# Editing a nanobody against a Stigmatella homeodomain-like domain-containing protein

Target sequence: MSTPKEKDLAEAKDRHSAKQEEQRKAVRRQVRAGLSDSAVAKVLRMSRERVTAIRTDLGLPRNTGRRE

Starting nanobody, numbered sequentially along the chain: EVQLVESGGGLVQPGGSLRLSCAASGVTSSNNIMGWFRQAPGKGREFVATHSRTGGRGRTNYADSVKGRFTISRDNAGNSVYLQMNSLRAEDTAVYYCLFDDYDYDDDDDDGVYWGQGTQVTVSS

Computed backbone of the complex, before any changes:
């Protein structure tokens, strides 16, 4: 039994989740191509910190020589 | 400090071939990646091919759309990368950019990532 307000919030959540999945796929692709987090950030126009967080959450190893 | 100079772009017919070159100067790192990205009008930069070098080992990666048609190679002196593009299609039309990414450099205020100015590849009948 959804009110119009609850329906609007659910739809906004779905769009947000879809955007996050697209970002994860993009980060995965660039990291697997061998790019450092800094390079991925420049290619995708994301902060380095955001890239690092996504890469870490995906379980992918760093492509740089420095550890966080 | 690292400078990249691309060359080899041009106009070719579908089915034709081109060879792109990217020469890097100022490179001091033995652990790095070089590669090619491309950008068609109205689109973002798309990964094409990379050649990474870590621990004396080279690895290549290709976008699915170019596997079997494009070959990336790199000289062992270590500062030039090449892209042999065969069986070219209209959808390969783009500006191709060389990338250099220094794995040994990791500074929050400055990074080791460099791009070339791009070279135009146009595939048209």
């Amino acid at each position: 039994m959804s009110t119009p307000k609850e329906k609007d919030l659910a739809e906004a959540k779905d769009r947000h989740s879809a955007k996050q999945e697209e970002q994860r796929k993009a980060v995965r692709r660039q990291v697997r191509a061998g790019l450092s987090d800094s390079a991925v950030a420049k290619v995708l126009r994301m902060s380095r910190e955001r890239v690092t967080a996504i890469r870490t959450d995906l379980g992918l190893p760093r492509n740089t020589g420095r550890r966080e | 400090e690292v400078q990249l100079v691309e060359s080899g772009g041009g106009l070719v017919q579908p089915g034709g071939s081109l060879r792109l070159s990217c020469a890097a100067s100022g490179v001091t790192s033995s652990n790095n990646i070089m590669g090619w990205f491309r950008q068609a009008p109205g689109k973002g930069r798309e990964f094409v091919a990379t050649h990474s070098r870590t621990g004396g080992r080279g690895r290549t990666n290709y976008a699915d759309s170019v596997k079997g048609r494009f070959t990336i190679s790199r000289d062992n002196a270590g500062n030039s990368v090449y892209l042999q593009m065969n069986s070219l299609r209209a959808e390969d039309t783009a500006v191709y950019y060389c990338l250099f990414d220094d794995y040994d450099y990791d500074d929050d205020d400055d990074d080791g990532v460099y791009w070339g100015q791009g070279t135009q590849v146009t595939v048209s009948s």

All structures and effects on binding described here are computed, not measured.

## Candidate 1

Binder D106, in CDR3, forms salt bridges with target R48 and R62. What does D to E at position 106 do?

Result: The edit is predicted to be neutral and is not kept. E106 makes no lasting target contact, suggesting that these bridges contribute little in the starting pose.

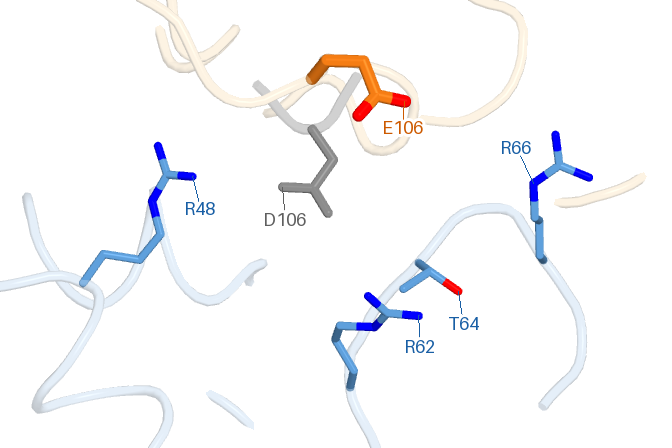
D to E at position 106 near target R48, R62, T64 and R66, with the old side chain gray, the new one orange and target residues blue. Each close-up shows one of several predicted models, with close polar atoms joined by dashes; a bond that most other predictions lack is treated as absent in the text.

## Candidate 2

Binder I33 (CDR1) rests on target G34. In CDR3, Y103 hydrogen-bonds to the G34 backbone and lies against target N63 and T64, while V113 touches target S38, A39 and K42. What follows from I to A at position 33, Y to F at 103 and V to Y at 113?

Result: The combination is predicted to destabilize the complex severely and is dropped. No reliable binding arrangement emerges, and no single edit can be blamed.

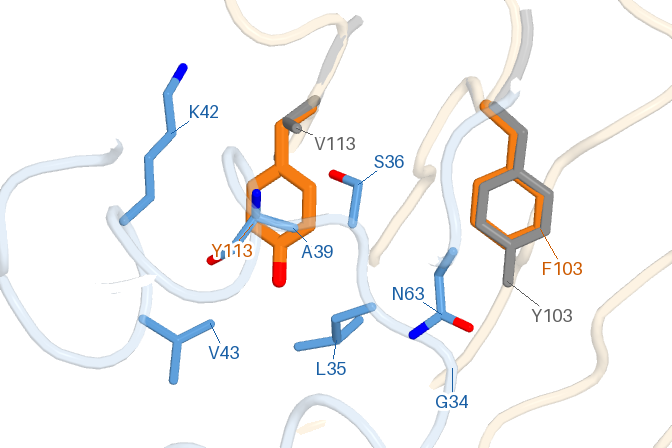
V to Y at 113 and Y to F at 103, overlaid on the parent pose near target G34, A39, K42 and N63.

## Candidate 3

Can Y to S at position 103 preserve the binder's hold on target G34, N63 and T64?

Result: Predicted binding falls sharply, and the edit is discarded. The nanobody cannot be placed with confidence. Serine keeps a hydroxyl but probably lacks the reach and packing surface of tyrosine.

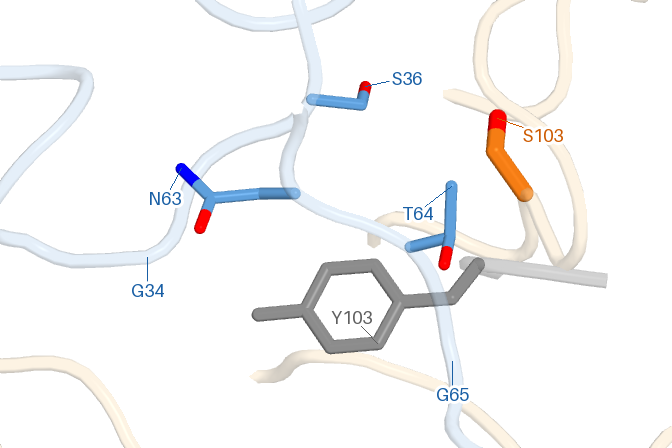
Y to S at position 103, with target G34, N63 and T64.

## Candidate 4

Binder D108, in CDR3, pairs with target R48. How does D to P at position 108 fare?

Result: The predicted effect is neutral, so the parent sequence stays. P108 has no persistent target contact, which suggests that this salt bridge is dispensable here.

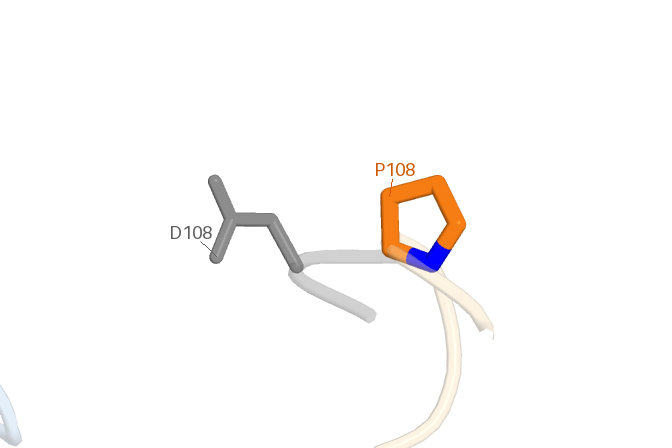
D to P at position 108, with the old binder overlaid on the new pose and no target residue close enough to draw.

## Candidate 5

Binder I33 touches target G34, S52 (CDR2) has no regular partner, and D111 (CDR3) meets target S38 and forms a salt bridge with K42. What about I to A at position 33, S to T at 52 and D to Y at 111?

Result: Together they are predicted to boost binding greatly, and this becomes the parent sequence. A33 grazes target G34 and L35, T52 settles against G34, and Y111 holds no steady contact. New hydrogen bonds join binder N61 to the backbone of target A33, and the backbones of binder D106 and D109 to target S38 and K42, respectively. The nanobody may sit more snugly, though credit cannot be divided among the edits.

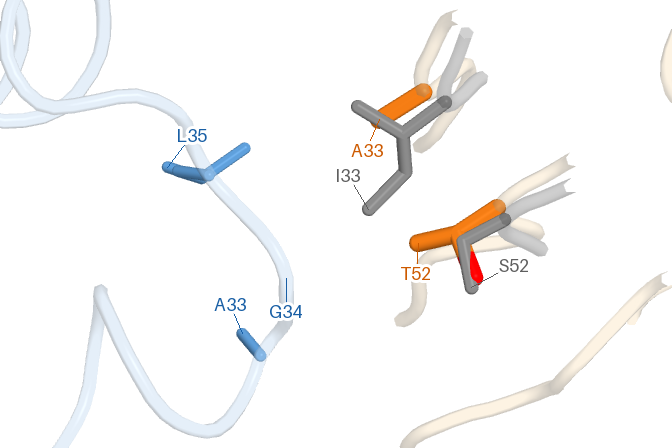
I to A at 33 and S to T at 52, with target A33, G34 and L35.

## Candidate 6

Binder A33 only brushes target G34 and L35. What happens with A to R at position 33?

Result: Arginine is predicted to be highly deleterious and is rejected. The model finds no dependable pose, perhaps because a long, charged side chain fits poorly against this uncharged target loop.

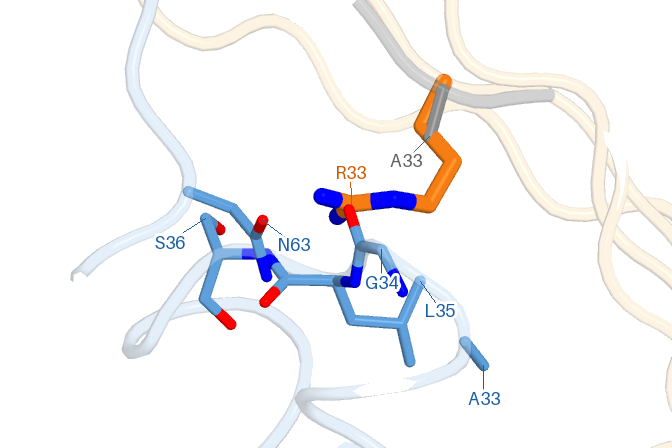
A to R at position 33, overlaid on the parent pose near target G34 and L35.

## Candidate 7

Binder Y105, in CDR3, makes glancing contact with target S38. Does Y to E at position 105 matter?

Result: It is predicted to diminish binding and is set aside. E105 has no stable target partner. So faint a lost contact hardly explains this; another negative charge might unsettle the aspartate-rich CDR3.

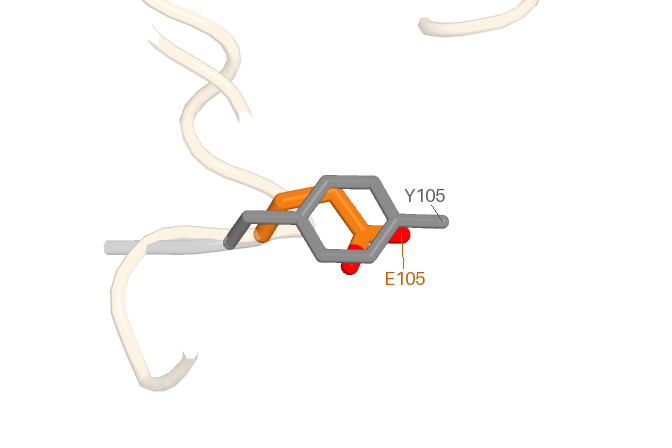
Y to E at position 105, with no target residue close enough to draw.

## Candidate 8

Binder A33 grazes target G34 and L35, D109 bonds through its backbone to target K42 and pairs with R48, and V113 lies on target S38, A39 and K42. How do A to E at position 33, D to N at 109 and V to F at 113 fare?

Result: A large destabilization is predicted, and the parent sequence stands. No trustworthy pose is found. Altered charge or crowding could be responsible.

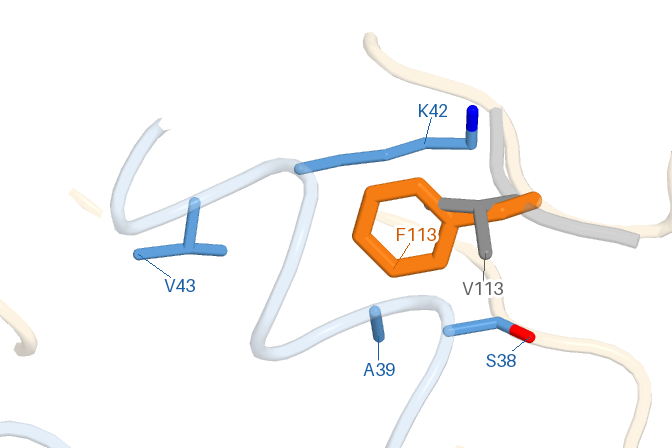
V to F at position 113, overlaid on the parent pose near target S38, A39, K42 and V43.

## Candidate 9

Binder T50, in CDR2, hydrogen-bonds to the backbone of target A33. What does T to V at position 50 do?

Result: The edit is predicted to be deleterious and is not adopted. V50 still touches target A33 but cannot form the bond. Since the two side chains are similar in size, the missing hydroxyl is the likely cause.

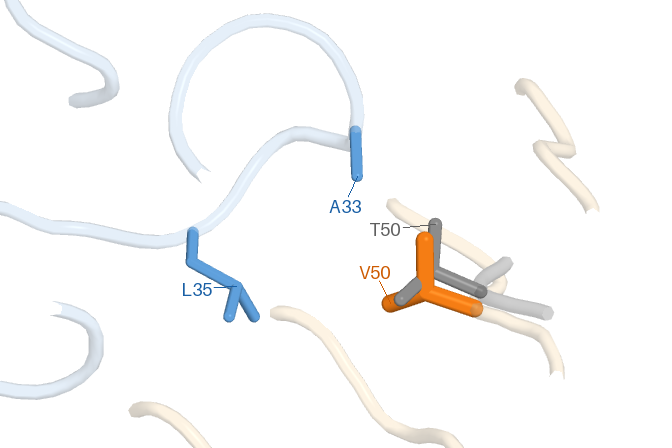
T to V at position 50, with target A33 and L35.

## Candidate 10

Binder Y103 links target G34 with N63 and T64. What is the effect of Y to N at position 103?

Result: This is predicted to diminish binding greatly, so tyrosine stays. N103 touches target N63 and bonds to its backbone, but loses G34 and T64. The hydrogen bonds gained in candidate 5 also vanish, suggesting that tyrosine helps seat the wider interface.

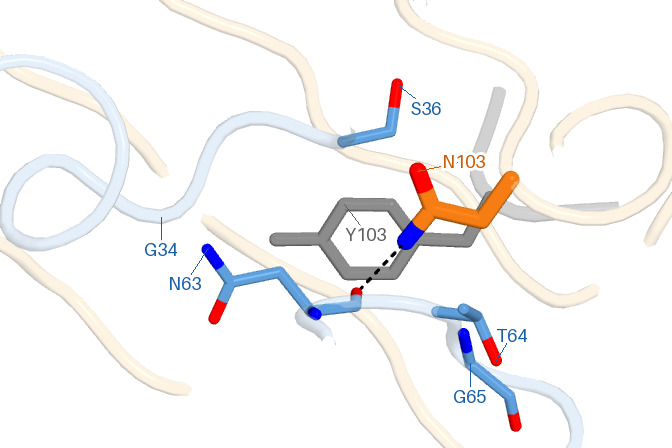
Y to N at position 103, with target G34, N63 and T64.

## Candidate 11

Binder D101, in CDR3, hydrogen-bonds to both the backbone and side chain of target S36 and nestles against S36 and A39. How does D to E at position 101 fare?

Result: It is predicted to destabilize the complex strongly and is discarded. The binding arrangement becomes uncertain. With charge unchanged, the extra methylene probably pushes the carboxylate out of bonding position.

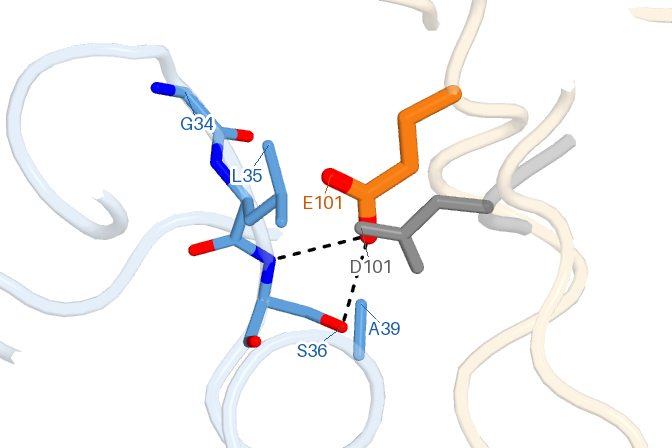
D to E at position 101, with target S36 and A39.

## Candidate 12

Binder V113 rests against target S38, A39 and K42. What comes of V to I at position 113?

Result: Isoleucine is predicted to be beneficial and joins the parent sequence. It keeps the same partners, and its extra carbon may cover this helical surface better. Elsewhere, binder D106 gains packing against target R66, while binder N31 loses contact with target G65.

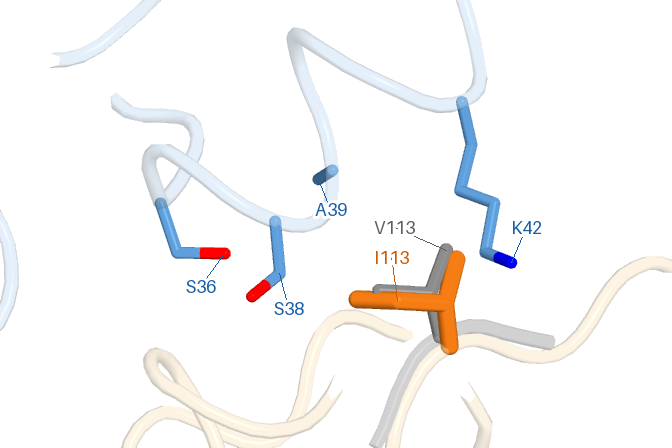
V to I at position 113, with target S38, A39 and K42.

## Candidate 13

Binder A33 skims target G34, D101 grips target S36, and D109 engages target K42 and R48 while lying near the like-charged E49. What follows from A to S at position 33, D to Q at 101 and D to W at 109?

Result: The set is predicted to be very deleterious and is dropped. No convincing pose remains. Lengthening residue 101 may contribute, as in candidate 11, but the effects cannot be separated.

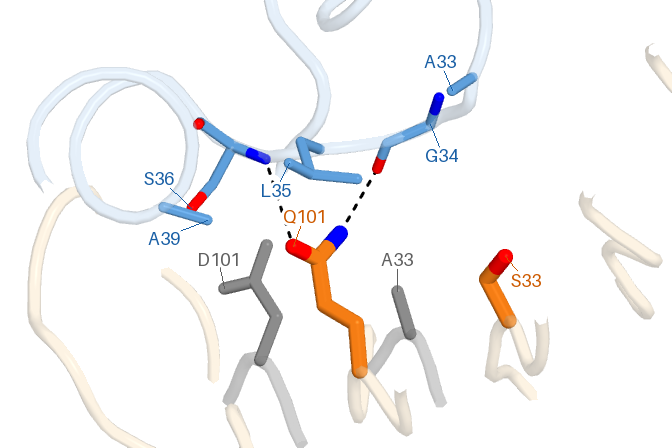
D to Q at 101 and A to S at 33, overlaid on the parent pose near target G34, S36 and A39.

## Candidate 14

Binder Y103 still contacts target G34, N63 and T64. What does Y to K at position 103 do?

Result: A steep drop in binding is predicted, and the parent sequence is retained. The modelled placement is unreliable. Lysine has length, but its flexible, charged chain probably cannot replace a rigid ring tipped with a hydroxyl.

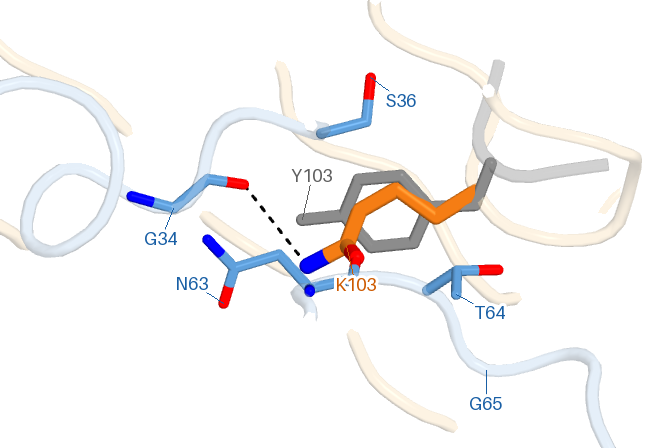
Y to K at position 103, with target G34, N63 and T64.

## Candidate 15

Binder T54 (CDR2) brushes target N63, and D101 holds target S36 and A39. D107 bonds through its backbone to target R48 and pairs with R66. What about T to S at position 54, D to N at 101 and D to K at 107?

Result: These edits are predicted to destabilize the complex greatly and are not kept. S54 grazes target G65, N101 keeps the S36 bonds but loses its packing, and K107 disengages. Binder F37 gains contact with target Q30, but binder N61, D104 and D106 lose hydrogen bonds. Reversing a charge near target arginines is a plausible but untested cause.

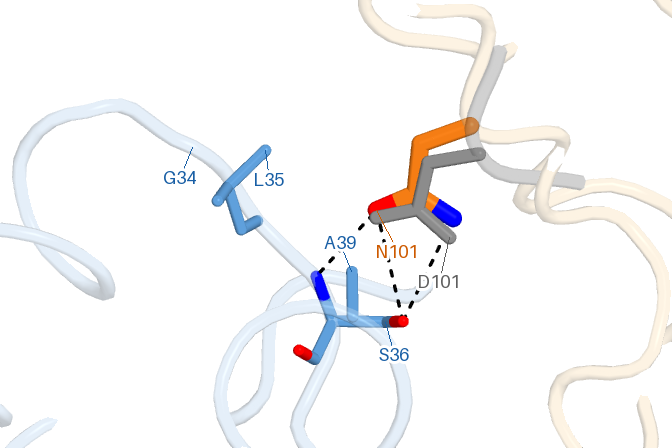
D to N at position 101, with target S36 and A39.

## Candidate 16

Binder D106 now forms salt bridges with target R62 and R66, hydrogen-bonds to T64 and, through its backbone, to S38. How does D to R at position 106 fare?

Result: The edit is predicted to diminish binding sharply and is rejected. R106 makes no lasting contact, and binder D107 loses its bridge to target R66, although binder N31 and Y103 gain contact with target G65. Repulsion by the target arginines is likely, consistent with glutamate being tolerated in the starting design.

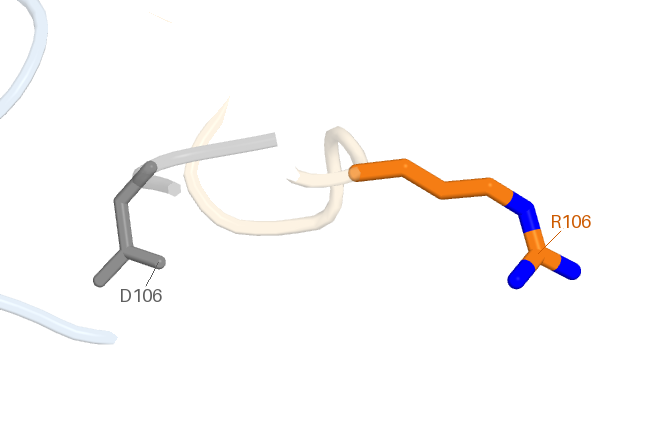
D to R at position 106, with the old binder overlaid on the new pose and no target residue close enough to draw.

## Candidate 17

Binder D101 bonds to target S36, while D106 and D107 share salt bridges to target R66, with D106 also reaching R62. What happens with D to T at position 101, D to Y at 106 and D to L at 107?

Result: The trio is predicted to be severely deleterious and is discarded. No credible pose emerges. Removing three carboxylates probably strips away too many polar contacts, though their individual shares are unknown.

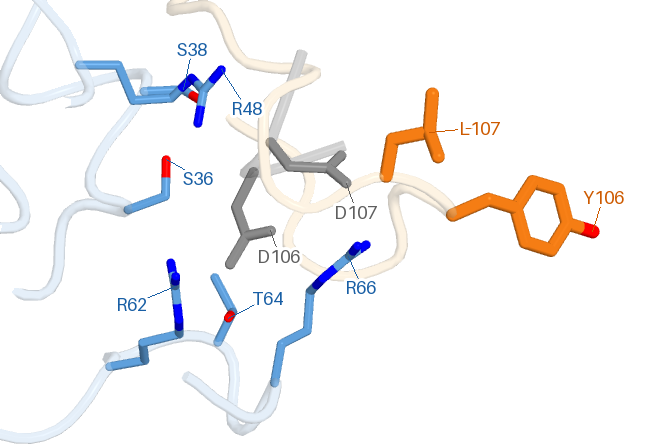
D to Y at 106 and D to L at 107, overlaid on the parent pose near target R48, R62, T64 and R66.

## What the predictions favor

The best design is candidate 12, which carries A33, T52, Y111 and I113. It has a confidently modelled interface and is predicted to bind far better than the starting nanobody.

Final sequence: EVQLVESGGGLVQPGGSLRLSCAASGVTSSNNAMGWFRQAPGKGREFVATHTRTGGRGRTNYADSVKGRFTISRDNAGNSVYLQMNSLRAEDTAVYYCLFDDYDYDDDDDYGIYWGQGTQVTVSS

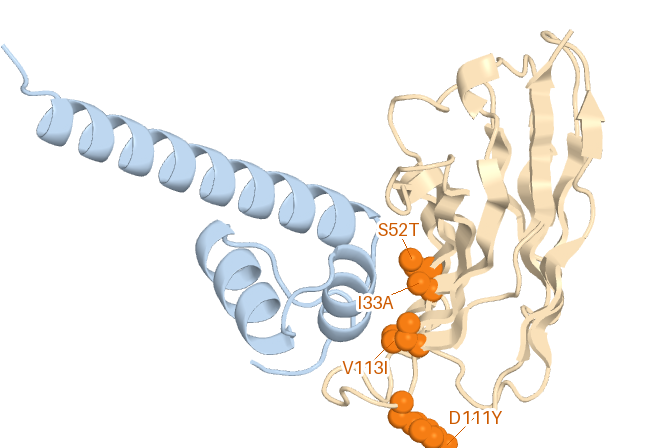
The final complex, with the target pale blue, the binder pale orange and side chains that differ from the start as orange spheres.

Along target A33 to S36, the predictions favor precisely placed hydrogen bonds: a hydroxyl from binder T50, an amide from N61 and a short carboxylate from D101. Binder Y103 spans from target G34 to N63 and T64, and no tested replacement matches it. Small A33 and T52 on the binder suit the surface around target G34, though they were adopted only as a group with Y111.

Target R48, R62 and R66 appear to favor an acidic CDR3, with binder D106, D107 and D109 supplying salt bridges. Hydrophobic contacts complete the interface: binder I113 covers target S38, A39 and K42, while F37, F47, L99 and W115, never edited, cover target A33, L35 and V43.

In the binder, the predictions argue against arginine at 33 or 106, glutamate at 101 or 105, removing the hydroxyl at 50 and replacing tyrosine at 103. Aromatic residues at 113 also warrant caution, although they were tried only alongside other edits.